Fitting a nanobody to an ABM domain

A lysine stands on one of this target's helices, between an aspartate and an isoleucine, its long hydrocarbon stem ending in a positive charge. The target is an ABM domain-containing protein from Bacteroidota, and the binder is a nanobody, numbered sequentially along its chain.

Target: MFVRLTFLTIQSKDAEKMKRIYIDKITPVVKAQKGNVGIRLLEPVKGENPEYVSLTEWQTAADAEAYEASGTYRQLVDSLKDMYTAKPVLKTYNVVESKVAITP

Starting nanobody: EVQLQASGGGLVQAGGSLRLSCAASRSISDAVLVGWYRQAPGKQRELVASILDDDSIFYPDSVKGRFAISRDNAENTVYLQMNSLKPEDTAVYYCNTVYKYSGDFWGQGTQVTVSS

Computed backbone of the complex, before any changes:
Amino acid sequence: MFVRLTFLTIQSKDAEKMKRIYIDKITPVVKAQKGNVGIRLLEPVKGENPEYVSLTEWQTAADAEAYEASGTYRQLVDSLKDMYTAKPVLKTYNVVESKVAITP
Amino acid sequence: EVQLQASGGGLVQAGGSLRLSCAASRSISDAVLVGWYRQAPGKQRELVASILDDDSIFYPDSVKGRFAISRDNAENTVYLQMNSLKPEDTAVYYCNTVYKYSGDFWGQGTQVTVSS
């Protein structure tokens, strides 16, 4: 499992609009990408750090690389460009998997 | 279910033009994305052009200025005008639609071959 985190610092006045765009456009577009396993938006807890996090999960690193290379990621990030207070930051991770069996 | 029928491909000499069409069986006015992808043998599928539901349009640098995507919502058709074609544009071209709740749909593709 390969994970992409995009850290977004959003103007307070735009937060609700950004979340709407994420749910209605970004989520279905990313879910349509080959190898996408999941997508979710993390909202900062009140009084904590100021960042939202877009979390996307991918079957393989190659699938995530194809998503970025296609230009789709850049297009989606740029759709929010007028709402940012700082440049978005992308960080990538491999999931460390547990081998403990979890029964249905 | 959405059916997509891509057409307009063929053989063309370098520097030439082609116009691809993609007819959809469902209204494209409700799509959050309509677009064109291409895949050459042994390569990954790549985005060539897209229109989002806010009417923003994207082209990768490899085709920017040469290709133009458009849509006709009344005819449920997406177009790709391809100008100044190069041998490296040779690929199967696929149209695609993405819907908020229904997921994504793909056409069968149309072959574009650009000879030098």

Every structure and every change in binding here is a prediction, with no measurement behind it. Each step makes replacements in the parent, the best design so far, and is compared with it. The starting nanobody has no dependable modelled position on the target.

The first step puts tyrosine in place of Phe58, in the binder's CDR2 loop, and computed binding goes down. The ring gains a hydroxyl, but neither version docks reliably, so contacts offer no explanation.

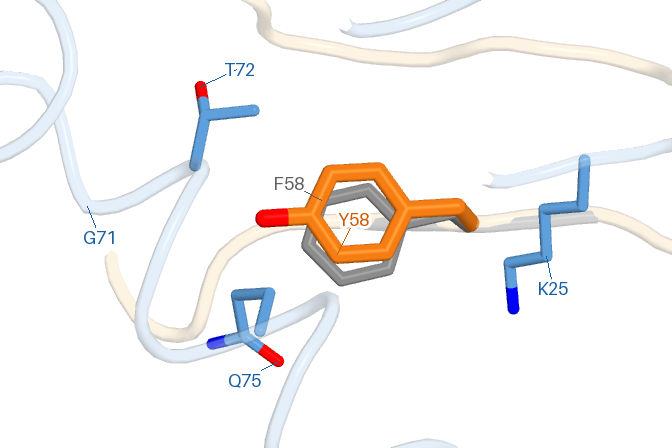
Tyrosine for Phe58 near target Gly71, Thr72 and Gln75, with the old side chain gray, the new one orange and target residues blue. Each close-up shows one of several predicted models, with close polar atoms joined by dashes; the text follows the consensus of the predictions, so the two can differ.

Glutamate in place of Leu52 and asparagine in place of Asp54, both in CDR2, with valine in place of Asp104 in CDR3, are expected to reduce affinity. The charges shift, yet there is still no settled interface to interpret.

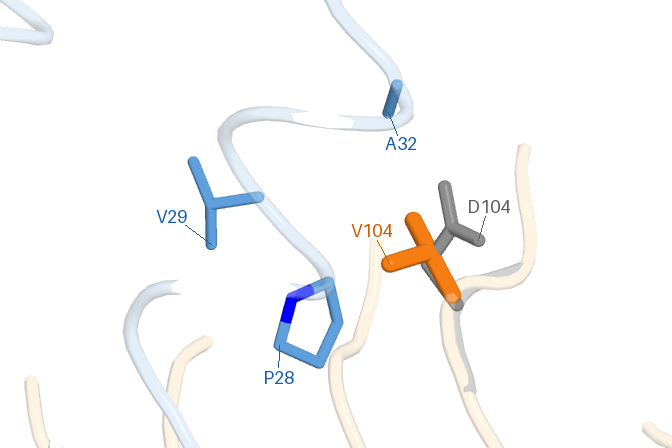
Valine for Asp104, with target Pro28, Val29 and Ala32.

With isoleucine in place of Phe58, and asparagine and phenylalanine in place of CDR3's Tyr99 and Asp104, computed binding falls. Two rings leave and one arrives, and the placement remains uncertain.

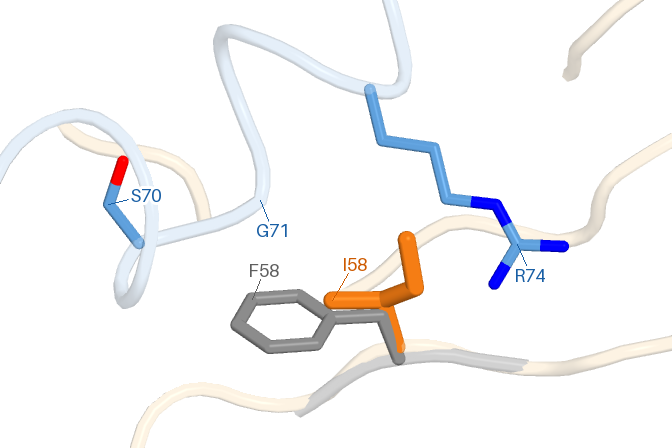
Isoleucine for Phe58, with target Ser70, Gly71 and Arg74.

Methionine in place of Leu33 in CDR1, together with isoleucine in place of Val98 in CDR3, is expected to enhance affinity. A credible complex now appears. Met33 rests against the target's Val29, while Ile98 covers its Pro28, Val29 and Ala32. These form a nonpolar patch on a helix, and slightly longer greasy side chains plausibly reach it better, though this step cannot divide the credit. This design becomes the parent.

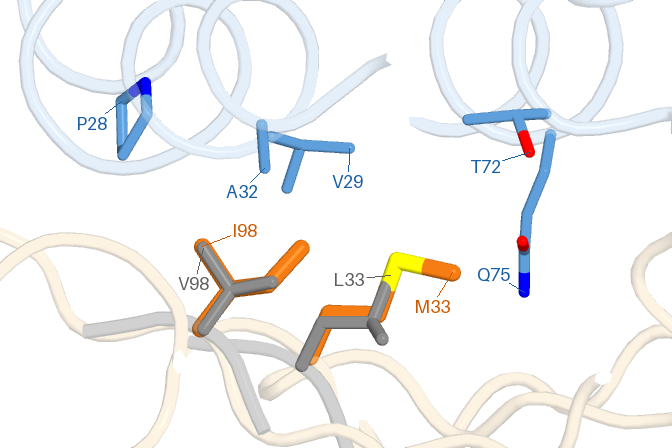
Isoleucine for Val98 and methionine for Leu33, with target Pro28, Val29 and Ala32.

Next come proline in place of Leu52 and aspartate in place of Tyr99, and computed binding drops sharply. In the parent, Leu52 leans on the target's Gln75 and Tyr99 grazes its Pro28. The variant no longer docks convincingly, perhaps because proline distorts CDR2 or a charge sits poorly beside the nonpolar patch.

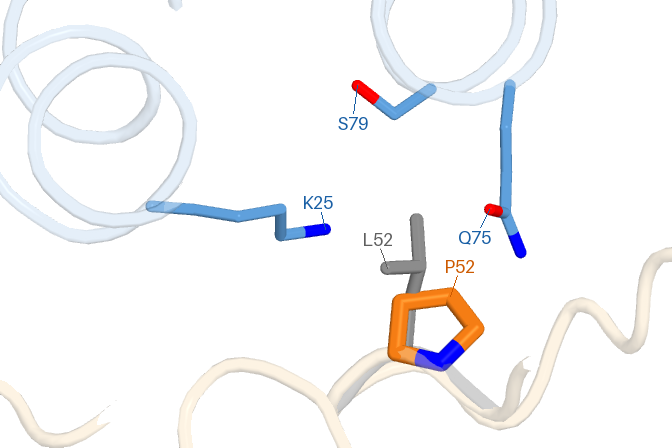
Proline for Leu52, with target Lys25, Gln75 and Ser79.

Serine in place of Leu52, proline in place of Ile98 and glycine in place of Asp104 are expected to reduce affinity greatly. The original side chains meet the target at Gln75, the nonpolar patch and Ala32, respectively. All three shrink, and the lost surface may be why the placement becomes unreliable.

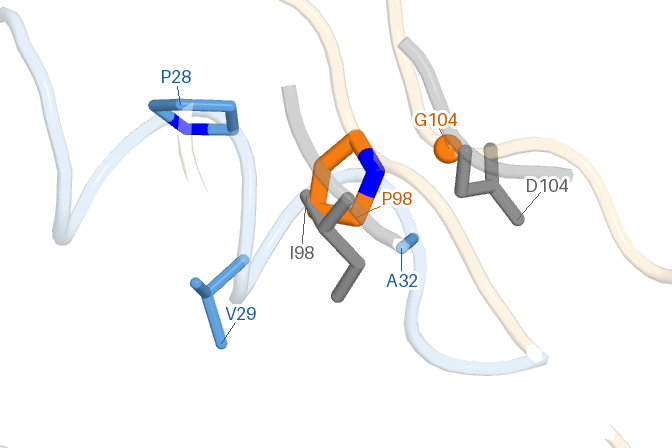
Proline for Ile98 and glycine for Asp104, with target Pro28, Val29 and Ala32.

Asparagine in place of Phe58, on its own, sends computed binding far down. The ring lies across the target's Ser70, Gly71 and Gln75, at the start of another helix. In this parent, a small amide apparently cannot make up for that coverage, and no clear binding mode remains.

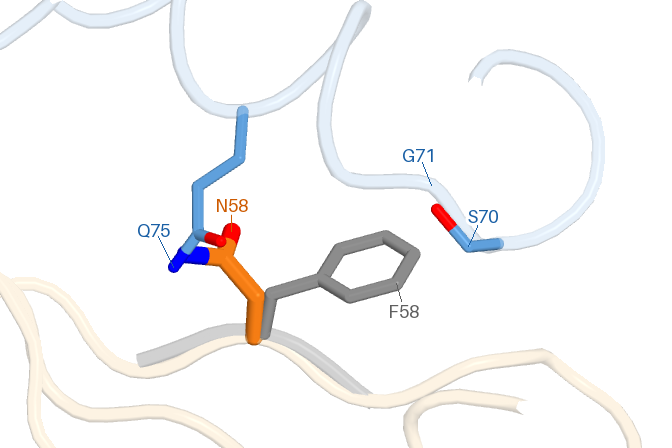
Asparagine for Phe58, with target Ser70, Gly71 and Gln75.

Glutamate in place of the binder's Val32, in CDR1, and tryptophan in place of Asp104 bring a large fall in computed binding. Val32 lies against the target's Lys25, the lysine introduced above, and Asp104 against its Ala32. An acid beside a lysine sounds attractive, but no trustworthy complex emerges, and either replacement could be responsible.

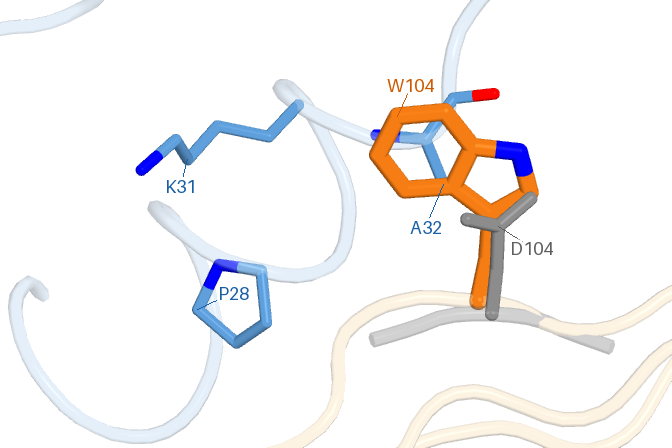
Tryptophan for Asp104, with target Pro28, Lys31 and Ala32.

Methionine in place of Ile98 is expected to reduce affinity substantially. The defined fit over the target's Pro28, Val29 and Ala32 disappears. Since both side chains are nonpolar and similar in size, isoleucine's stiffer, branched shape probably matters.

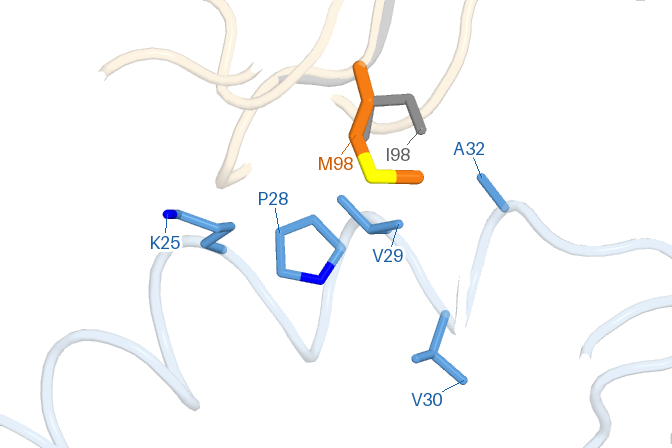
Methionine for Ile98, with target Pro28, Val29 and Ala32.

Within CDR2, threonine in place of Asp53 and arginine in place of Ser56 take computed binding steeply down. Asp53 forms a salt bridge with the target's Lys25, and Ser56 just brushes its Gln75. Removing the charge pair or crowding the glutamine could each account for the uncertain docking.

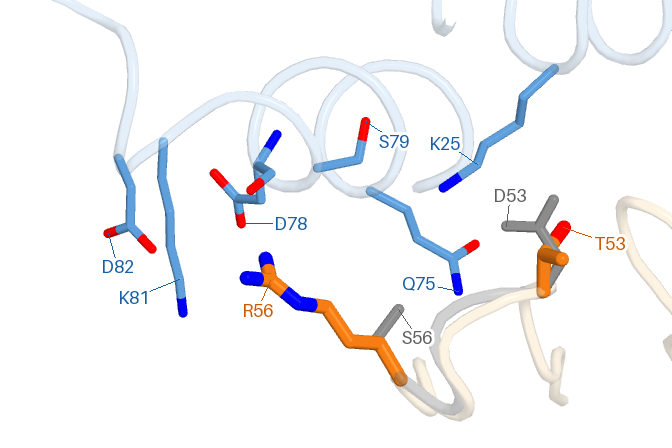
Arginine for Ser56 and threonine for Asp53, with target Lys25, Gln75 and Ser79.

With asparagine in place of Asp54 and tryptophan in place of Tyr99, computed binding goes down a long way. Asp54 also pairs with the target's Lys25, which a neutral amide cannot do by charge, and the ring near its Pro28 grows. The model cannot place this variant securely.

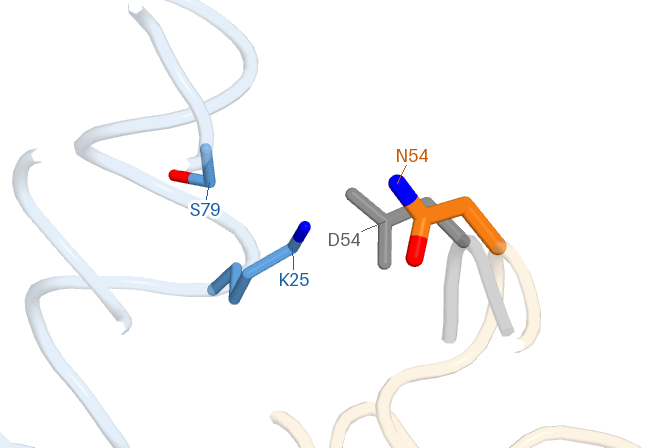
Asparagine for Asp54, with target Lys25 and Ser79.

Phenylalanine in place of Ile98 and leucine in place of Asp104 are expected to reduce affinity markedly. Both positions face the target's nonpolar patch, yet the added hydrocarbon leaves no well-defined complex. That again suggests shape matters as much as greasiness.

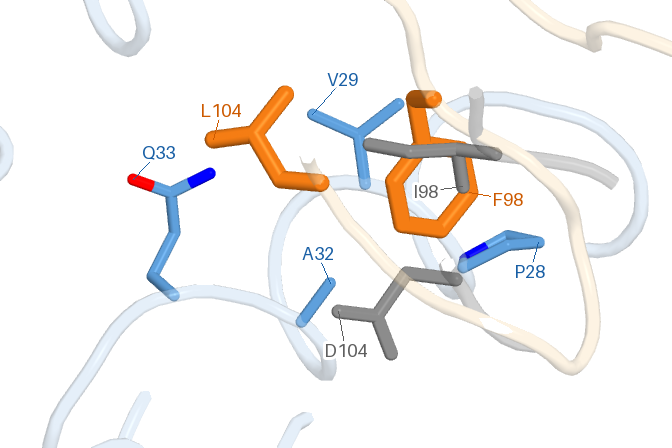
Phenylalanine for Ile98 and leucine for Asp104, with target Pro28, Val29 and Ala32.

Asparagine in place of Phe58, now with arginine in place of Asp104, raises computed binding greatly. Asn58 keeps the ring's contact with the target's Gly71 and Gln75 and hydrogen-bonds to its Ser70 backbone. Arg104 stays against the target's Ala32 and adds a backbone hydrogen bond there. Elsewhere, the binder's Leu52 reaches target Leu76, and its Ser56 gains a backbone hydrogen bond with Gln75. Asn58 alone fared badly, so its value seems to depend on context, while Arg104 is untested alone. The pair carries forward.

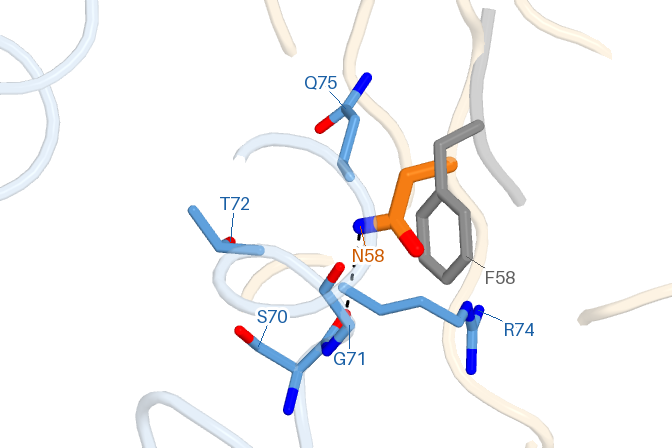
Asparagine for Phe58, with target Ser70, Gly71 and Gln75.

Serine in place of Asp53, glycine in place of Asn58 and arginine in place of CDR3's Lys100 make computed binding plunge. In the parent, these positions supply a salt bridge to the target's Lys25, the hydrogen bond to its Ser70 and a salt bridge to its Asp24. Arginine preserves the charge, but the other two side chains lose their bonding groups, which may explain why the docking becomes doubtful.

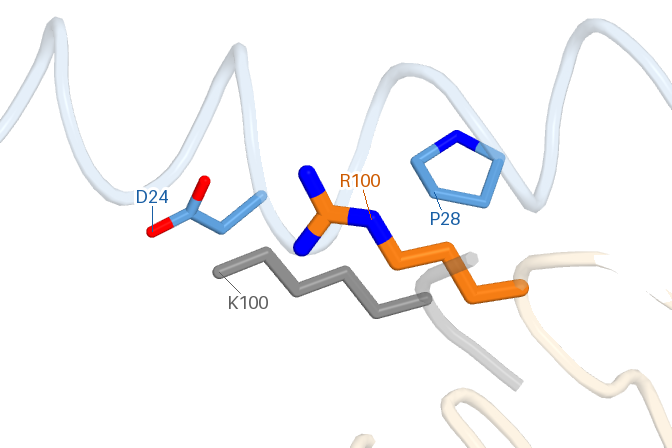
Arginine for Lys100, with target Asp24 and Pro28.

Leucine in place of Met33, tryptophan in place of Asp53 and serine in place of Arg104 are expected to enhance affinity considerably. Trp53 spreads across the target's Ile21, Lys25, Ile26, Leu76 and Ser79, spanning both helices. Leu33 still meets target Val29, now joined by the binder's Val32. Ser104 only skims target Ala32, without the hydrogen bond, and the salt bridges from positions 53 and 54 are both gone. Burying the lysine's stem and its oily neighbours plausibly outweighs those losses, although tryptophan is not tested separately. All three replacements pass into the new parent.

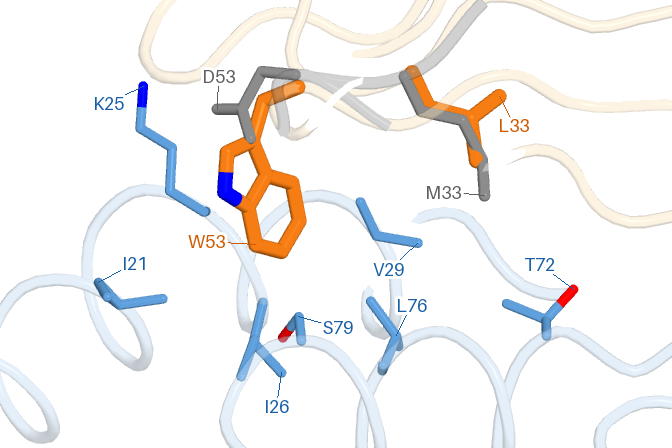
Tryptophan for Asp53 and leucine for Met33, with target Ile21, Lys25, Ile26, Val29 and Leu76.

Under valine in place of Leu33 and tyrosine in place of Asn58, computed binding goes far down. Val33 still touches the target's Val29, and Tyr58 keeps the Ser70 hydrogen bond while lying against Ser70, Gly71 and Gln75. However, the binder's Val32 loses contact with target Pro28 and Val29, hinting that one or both replacements shift CDR1 off the patch.

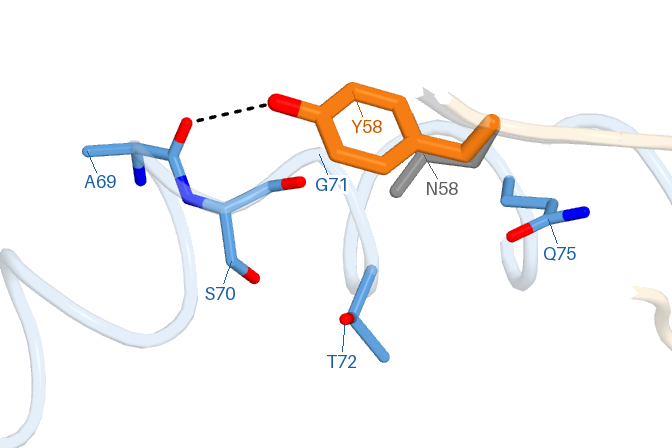
Tyrosine for Asn58, with target Ser70, Gly71 and Gln75.

Methionine in place of Leu33 is expected to enhance affinity. Both touch the target's Val29, so the contacts do not explain the gain, though a longer, flexible chain may settle more snugly. The replacement is kept, and it suggests that the earlier three-part gain owed more to positions 53 and 104 than to leucine.

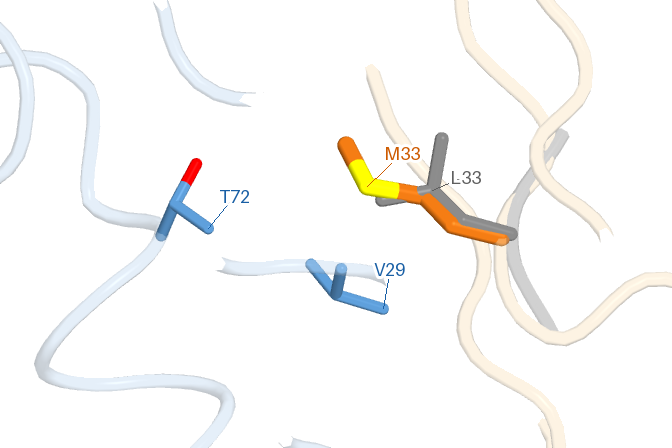
Methionine for Leu33, with target Val29 and Thr72.

That design is the best overall, with Met33, Trp53, Asn58, Ile98 and Ser104 distinguishing it from the start. Its predicted binding is far stronger, and its interface is modelled with confidence.

Final nanobody: EVQLQASGGGLVQAGGSLRLSCAASRSISDAVMVGWYRQAPGKQRELVASILWDDSINYPDSVKGRFAISRDNAENTVYLQMNSLKPEDTAVYYCNTIYKYSGSFWGQGTQVTVSS

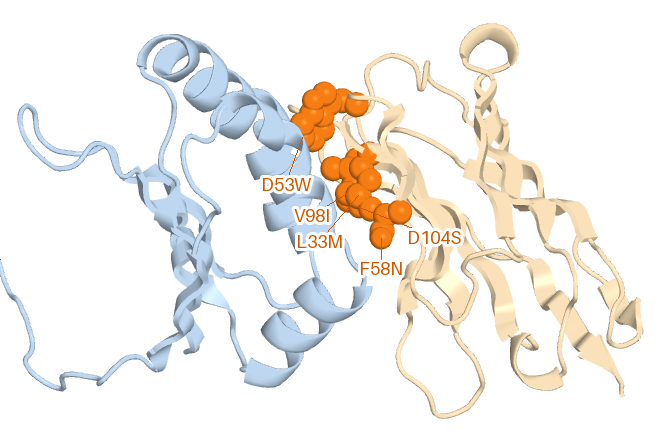
The final complex, target pale blue and binder pale orange, with side chains that differ from the start as orange spheres.

The predictions favor well-shaped nonpolar contacts bordered by polar ones. The target's Pro28, Val29 and Ala32 patch suits the binder's branched Ile98, supported by Val32 and Met33. The surface around target Lys25, Ile26 and Leu76 takes a large aromatic at binder position 53, with Leu52 alongside. On the polar side, the binder's Ser50 and Ser56 hydrogen-bond to Gln75, Asn58 bonds to the Ser70 backbone near framework Leu47, and Lys100 pairs with Asp24. Position 104 can be small, and salt bridges to Lys25 appear dispensable with Trp53 present. The models argue against methionine at 98 and, less directly because other replacements came along, against proline or phenylalanine there, valine at 33, and proline or polar residues at 52.